Substitutions in a minibinder directed at ImmR

The target is the HTH-type transcriptional regulator ImmR from Faecalibacterium.

Target sequence: MSTHPHPESARIIREARQAAGLTQLELAEKLGVTIGTIGYYERGAGQPKIDNLFALCDILHIRPADLLSADT

Starting binder sequence: SGKTADEIFNEIVKEHGFNRANKIEFLDILQKYKRKIGLTKKEARKTLDDFHKKVNKNLSAEEVIKELEKFLKKLLKEKRAQQ

Structure prediction before any mutation:
Amino acid sequence: MSTHPHPESARIIREARQAAGLTQLELAEKLGVTIGTIGYYERGAGQPKIDNLFALCDILHIRPADLLSADT
Amino acid sequence: SGKTADEIFNEIVKEHGFNRANKIEFLDILQKYKRKIGLTKKEARKTLDDFHKKVNKNLSAEEVIKELEKFLKKLLKEKRAQQ
Repeated sequence: MSTHPHPESARIIREARQAAGLTQLELAEKLGVTIGTIGYYERGAGQPKIDNLFALCDILHIRPADLLSADT
Repeated sequence: SGKTADEIFNEIVKEHGFNRANKIEFLDILQKYKRKIGLTKKEARKTLDDFHKKVNKNLSAEEVIKELEKFLKKLLKEKRAQQ
């Protein structure tokens, strides 16, 4: 359980959030999820489902391709 | 309510034999036009549902992706005409 399946997409999310000047809590509020959900994404434990994926990409100014291609 | 966006997408994937690259390209196009048109989360799910109901079931994955972009371009044009 120490290995996470999405390490590069997790890094991209964290870096994009920081570049947008958002705390994890602020991103969670904008996305309509818990701060724990943001932590889940930023640990690379999972990727957002489509509804949250699109909203996240809008808020962070990234594309689904940026996240979904990152861990090939 | 009805099917989630994930359920609709997974049906399209299964029906048209999407590989990983097809899935990514489809979602990237859908997000691009969601942003350009200004669709809410619920509107994007409805748009995906409308597309799914209309798309020819016999198309290849690549053809479905082309049809998606045509469908979304038409929707964008209609939205701009109302402005």

Nothing here was measured at the bench: all structures and all effects on binding are computed predictions.

The first candidate, F9I+R20Y+I24K, is a far poorer predicted binder than the starting design, which serves as the template until a candidate surpasses it. In the template, binder Phe9 rests on target Ile50, binder Ile24 lies against target Ala65 and Leu68, and binder Arg20 hydrogen-bonds to the backbone of that leucine. The candidate cannot be placed reliably on the target. Putting a charge against a nonpolar patch may contribute, but the three substitutions cannot be judged separately.

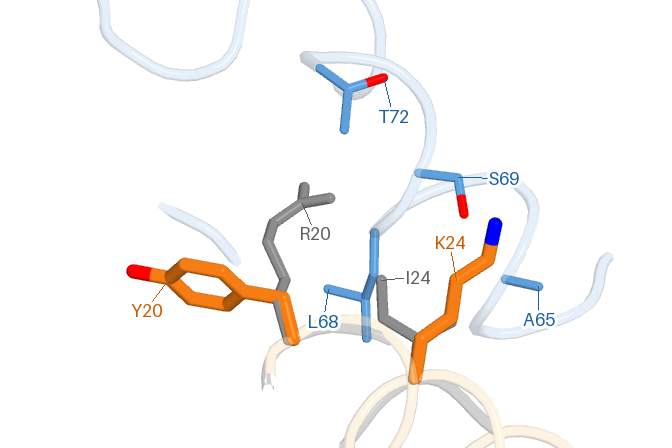
R20Y+I24K overlaid on the template's pose, with old side chains in gray, new ones in orange, and target Ala65, Leu68, Ser69 and Thr72 in blue. Dashes in these pictures mark polar contacts in a single prediction; some don't hold up in repeat predictions, and the text doesn't count them.

D28W+L30E+K41N is predicted to weaken binding greatly. Binder Asp28 normally forms a salt bridge with target Arg63 and a hydrogen bond to the backbone of target Ala65, while binder Leu30 and Lys41 touch target Phe54 and Asp51, respectively. No dependable complex emerges, but tryptophan cannot supply the salt bridge, and glutamate is an unlikely partner for a phenyl ring.

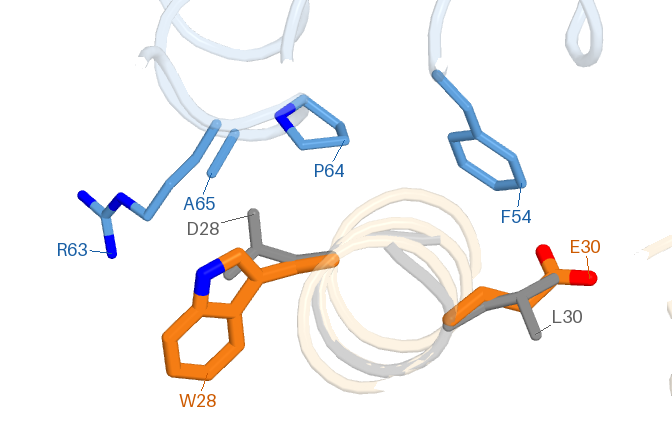
D28W+L30E overlaid on the template's pose, beside target Phe54, Arg63, Pro64 and Ala65.

The pair L30F+R35Y is computed to be strongly unfavorable. It enlarges binder Leu30, which meets target Phe54, and removes the charge with which binder Arg35 pairs with target Asp58. Where the new rings settle is uncertain, so crowding is only a possible explanation.

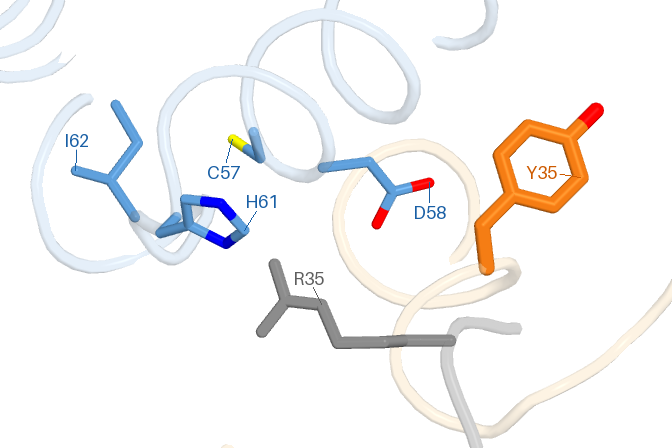
R35Y overlaid on the template's pose, near target Cys57, Asp58, His61 and Ile62.

D6N+L27M+L30R is far inferior by the score. In the template, binder Asp6 lies against target Lys49 and Ile50 and hydrogen-bonds to the latter's backbone. Binder Leu27 spans target Ile50 and Phe54, with binder Leu30 also on Phe54. The candidate has no trustworthy binding mode, perhaps because it disturbs both a polar anchor and the neighboring hydrophobic cluster.

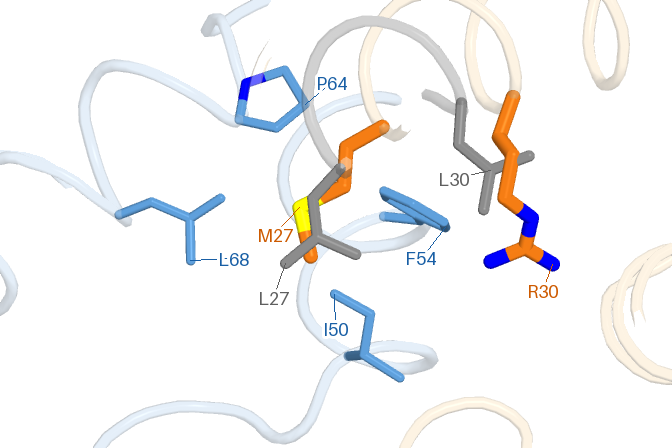
L27M+L30R with target Ile50, Phe54, Pro64 and Leu68.

With A5S+K34R, predicted binding is essentially unchanged, and the template is kept. Binder Ser5 preserves alanine's contact with target Ile50 and adds a hydrogen bond to target Asp51. Binder Arg34, like the lysine before it, leans on target Phe54 and pairs with target Asp58. The extra hydrogen bond brings no evident gain, possibly because water serves these groups equally well.

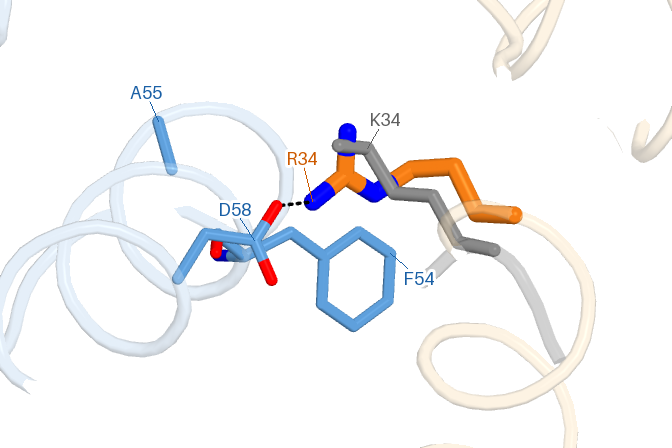
K34R with target Phe54, Ala55 and Asp58.

A5Y+L27I+K34W gives a poorer predicted binder. The original residues cover target Ile50 and Phe54, and binder Lys34 also forms a salt bridge to target Asp58. Two large rings and a beta-branched side chain may fit this surface badly, although the modelled placement is too uncertain to show it.

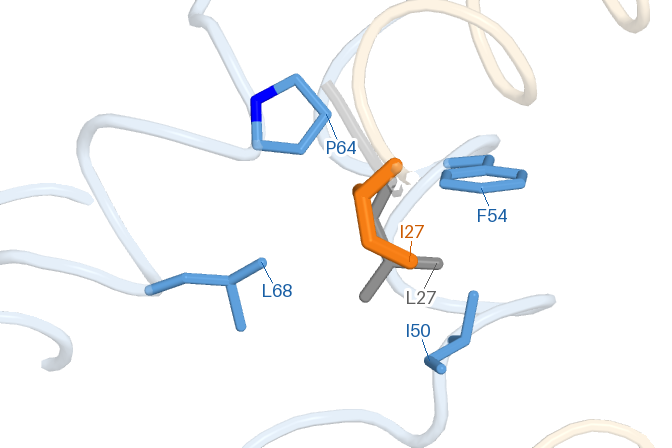
L27I with target Ile50, Phe54, Pro64 and Leu68.

I24L+L30I+Q31W is predicted to strengthen binding greatly and becomes the template. All three sites lie on the binder's second helix, where Leu24 and Ile30 keep the partners of their predecessors. Binder Gln31 touched target Phe54 and Pro64 and hydrogen-bonded to target Asp58 and the Phe54 backbone. Trp31 gives up those bonds but spreads across target Phe54, Cys57, Ile62, Arg63 and Pro64. Binder Lys41 also leaves target Asp51 for hydrogen bonds to target Asn52 and the backbone of target Leu31. Broader packing at position 31 is a plausible source of the gain, though it is not tested alone.

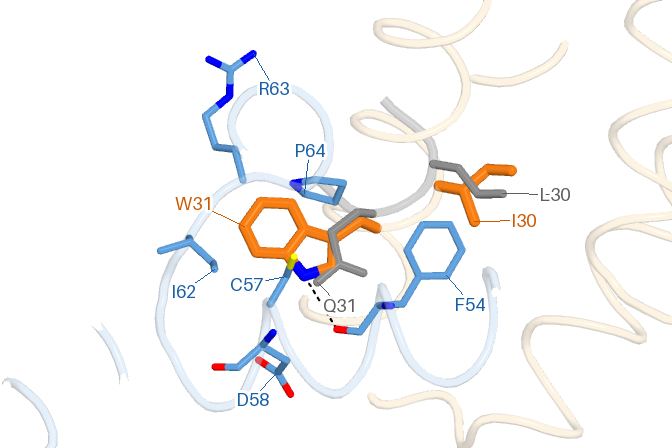
Q31W+L30I with target Phe54, Cys57, Asp58, Ile62, Arg63 and Pro64.

Against this new template, A5K+W31Q+R35N is far inferior by the score. It removes the broad ring of binder Trp31 and the salt bridge from binder Arg35 to target Asp58, and puts a long, charged side chain where binder Ala5 met target Ile50. The resulting complex is poorly defined, and any of these changes could contribute.

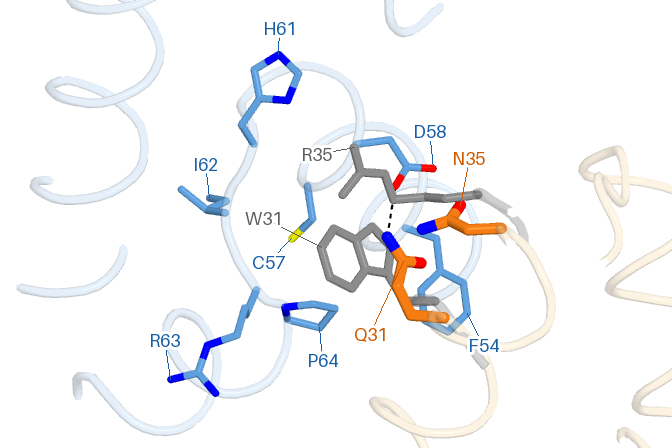
W31Q+R35N with target residues including Phe54, Cys57, Asp58 and Pro64.

F9N+K34V is computed to be unfavorable. Binder Asn9 still reaches target Ile50, and binder Val34 still reaches target Phe54, but binder Asp28 loses its hydrogen bond to the target backbone at Ala65. A small amide probably covers isoleucine less well than a phenyl ring does, and valine is generally less suited to a helix than lysine.

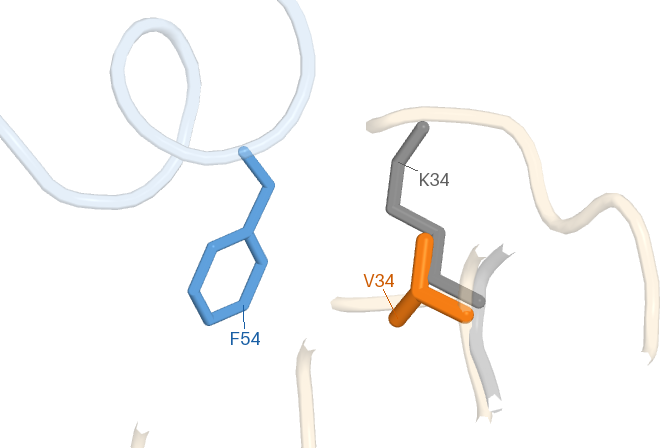
K34V beside target Phe54.

I30L+W31H yields a better predicted binder and is carried forward as the template. Binder position 30 returns to leucine, still against target Phe54. Binder His31 does not extend to target Ile62 or Arg63, but retains the contacts with Phe54, Cys57 and Pro64 and hydrogen-bonds to target Asp58. Histidine may combine useful ring packing with some of glutamine's polarity, although the restored leucine could also account for the gain.

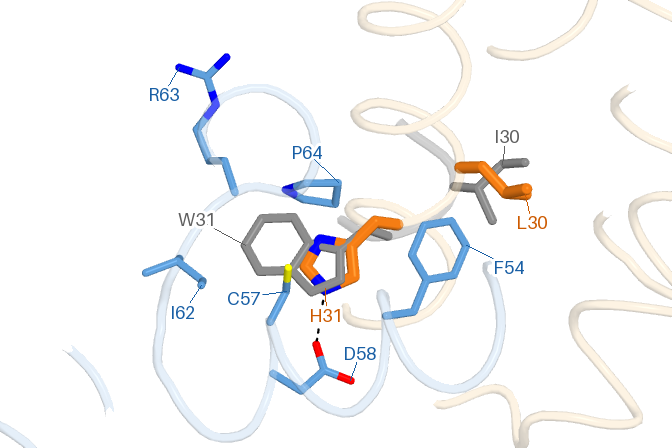
W31H+I30L with target Phe54, Cys57, Asp58, Ile62, Arg63 and Pro64.

R20V+L24K is predicted to weaken binding. Binder Arg20 now rests on target Thr72, which the shorter valine only grazes. Binder Lys24 keeps leucine's contacts with target Ala65 and Leu68 and adds a hydrogen bond to target Ser69. That bond apparently cannot offset the lost reach at position 20, the cost of a charge near nonpolar groups, or both.

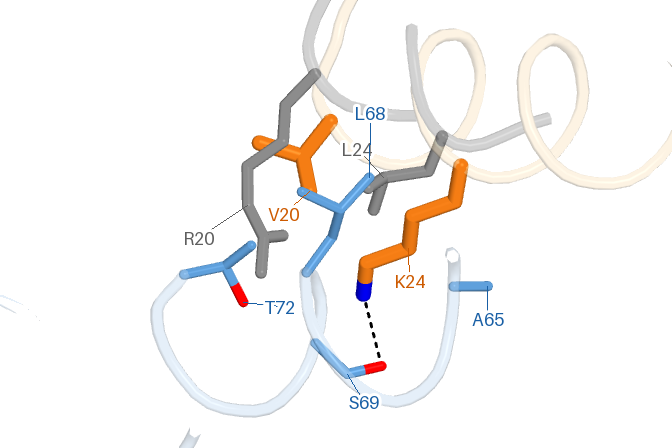
L24K+R20V with target Ala65, Leu68, Ser69 and Thr72.

The candidate G2S+K36Q+T40S is about level with the template by the score and is not adopted. None of these binder positions engages the target consistently, before or after substitution. Binder Arg20 picks up a contact with target Ser69, to no apparent effect.

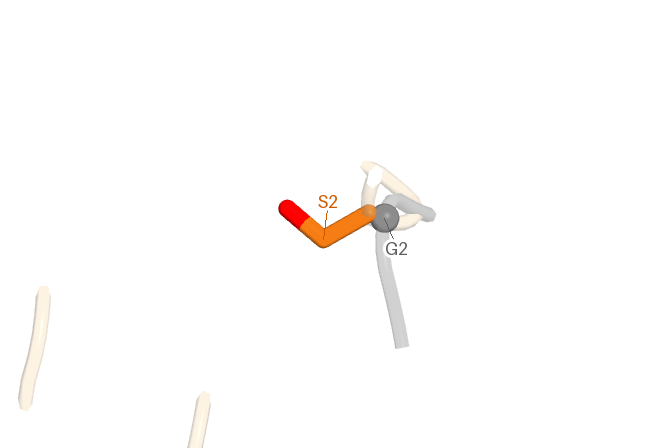
G2S in the binder, with no target residue near enough to draw.

R35P+K41N is computed to be highly unfavorable. Binder Pro35 has no lasting contact with the target, and the salt bridges to target Asp58 from both Arg35 and its neighbor Lys34 disappear. Binder Asn41 touches target Asp51 but lacks lysine's hydrogen bond to target Asn52. Proline, having no backbone amide hydrogen, may also distort the second helix.

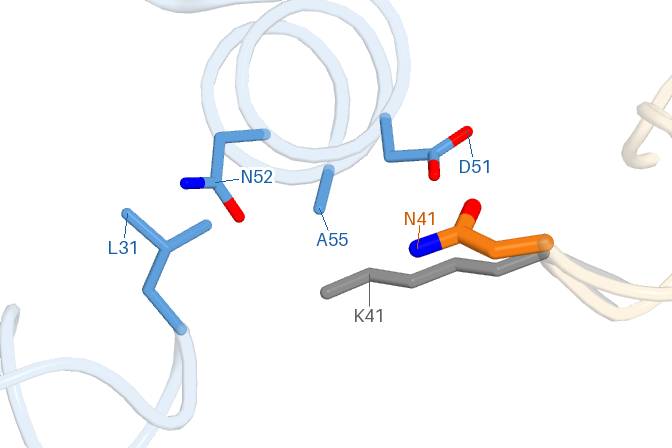
K41N with target Leu31, Asp51, Asn52 and Ala55.

A much poorer predicted binder results from F9W+L24A+D28A. Binder Trp9 stays on target Ile50, but binder Ala24 falls short of target Leu68. Binder Ala28 loses both the salt bridge to target Arg63 and the hydrogen bond to the backbone of target Ala65. A new contact between binder Leu27 and target Leu68 seems insufficient to replace what the two truncations remove.

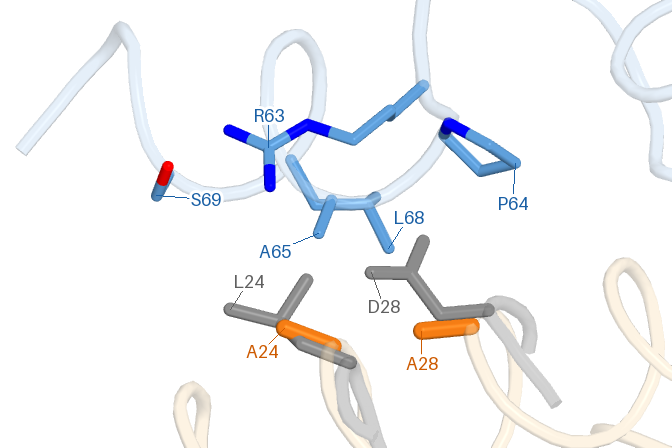
L24A+D28A with target Arg63, Pro64, Ala65, Leu68 and Ser69.

D28E+K34V is inferior by the score. Binder Glu28 still pairs with target Arg63 but misses the backbone of target Ala65. Binder Val34 keeps target Phe54 while forfeiting the salt bridge to target Asp58, and binder Leu27 slips off Phe54. The longer acid or the branched valine may shift how the helix sits.

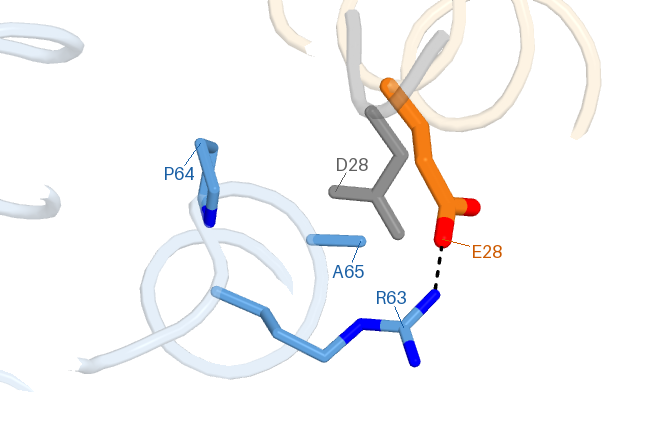
D28E with target Arg63, Pro64 and Ala65.

K34L+R35S is predicted to strengthen binding, and this candidate becomes the template. Both salt bridges to target Asp58 are lost, but binder Ser35 hydrogen-bonds to that aspartate and binder Leu34 lies against target Phe54. Binder Ala44, on the third helix, now joins the packing around Phe54, and binder Lys41 regains its bond to the backbone of target Leu31. A closer nonpolar enclosure of the ring may be worth more than the ion pairs, and leucine suits a helix better than valine does.

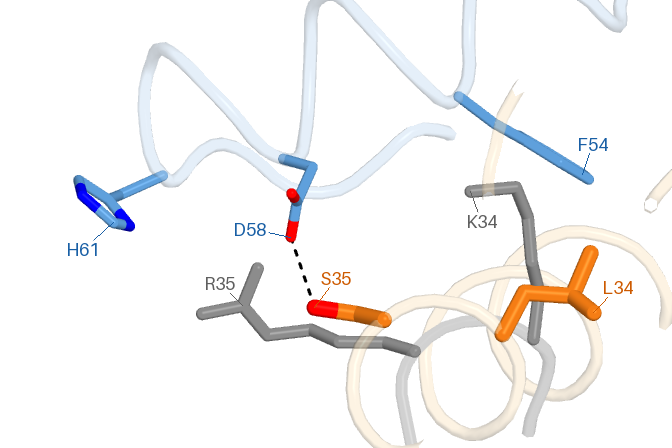
K34L+R35S with target Phe54, Asp58 and His61.

A5Y+L30F+K41N is a far poorer predicted binder. Binder Tyr5 extends beyond target Ile50 to Asp51 and Phe54, and binder Phe30 remains on Phe54, but binder Ala44 loses touch with that ring. Binder Asn41 merely brushes target Asp51, giving up lysine's hydrogen bonds to target Leu31 and Asn52 and its contact with target Ala55. The larger rings may hold the surfaces apart while the shorter loop residue loses its grip.

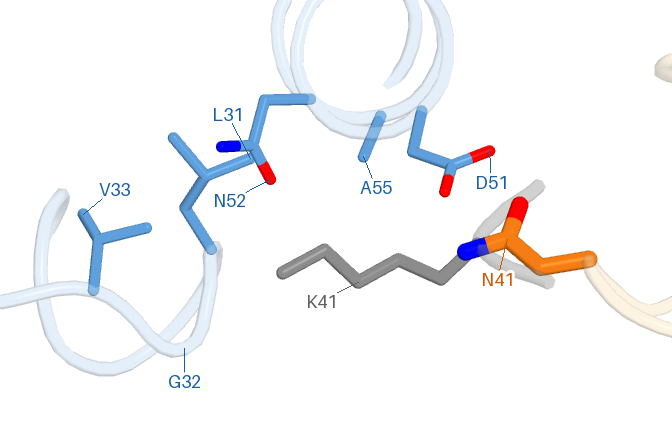
K41N with target residues including Leu31, Asp51, Asn52 and Ala55.

N22Q+D28E is computed to be strongly unfavorable. Binder position 22 has no persistent target partner in either form. Binder Glu28 this time keeps the hydrogen bond to target Ala65 but loses the salt bridge to target Arg63, and binder Ala44 parts from target Phe54. Each glutamate candidate thus preserves only part of what aspartate does, suggesting that length matters as well as charge.

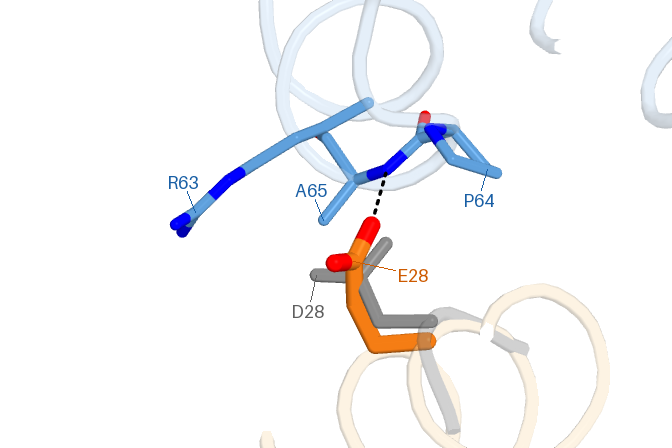
D28E beside target Arg63, Pro64 and Ala65.

The best design overall is the template reached with K34L+R35S. It differs from the start by I24L+Q31H+K34L+R35S and is a far better predicted binder, with a confidently modelled interface.

Final binder sequence: SGKTADEIFNEIVKEHGFNRANKLEFLDILHKYLSKIGLTKKEARKTLDDFHKKVNKNLSAEEVIKELEKFLKKLLKEKRAQQ

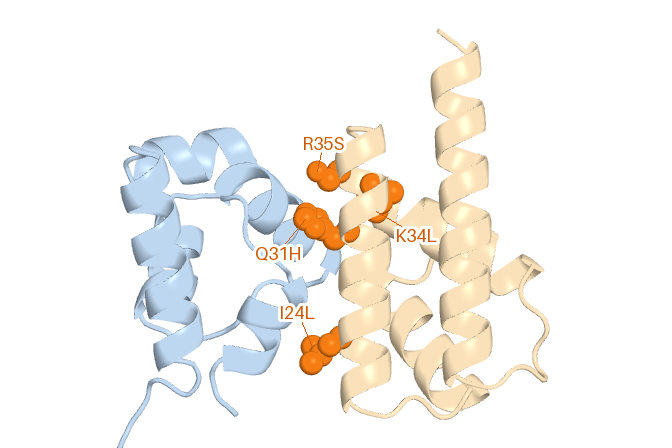
The final complex, with the target in pale blue, the binder in pale orange, and side chains that differ from the start as orange spheres.

The predictions favor a binder that covers target Ile50 and Phe54 with well-fitted nonpolar side chains. Binder Ala5, Phe9 and Leu27 surround the isoleucine, while binder Leu27, Leu30, Leu34 and Ala44 surround the phenylalanine. Binder Leu24 extends this surface to target Ala65 and Leu68. At binder position 31, the favored designs carry a ring that lies against target Phe54, Cys57 and Pro64, with histidine in the best of them.

Around this core, the predictions favor polar groups of the right reach. Binder Asp6 meets the target backbone at Ile50, and binder Asp28 engages both target Arg63 and the backbone of Ala65. The long side chains of binder Arg20 and Lys41 reach target Thr72 and Asn52, respectively. Target Asp58 does not require a positive partner, since binder Ser35 serves when accompanied by Leu34.

The disfavored candidates include those with charges at binder positions 24 or 30, bulky residues at 5 or 30, valine at 34, proline at 35, or replacements for Asp28 or Lys41. Because every candidate combines substitutions, these are patterns inferred across the series, and the effect of each substitution alone remains uncertain.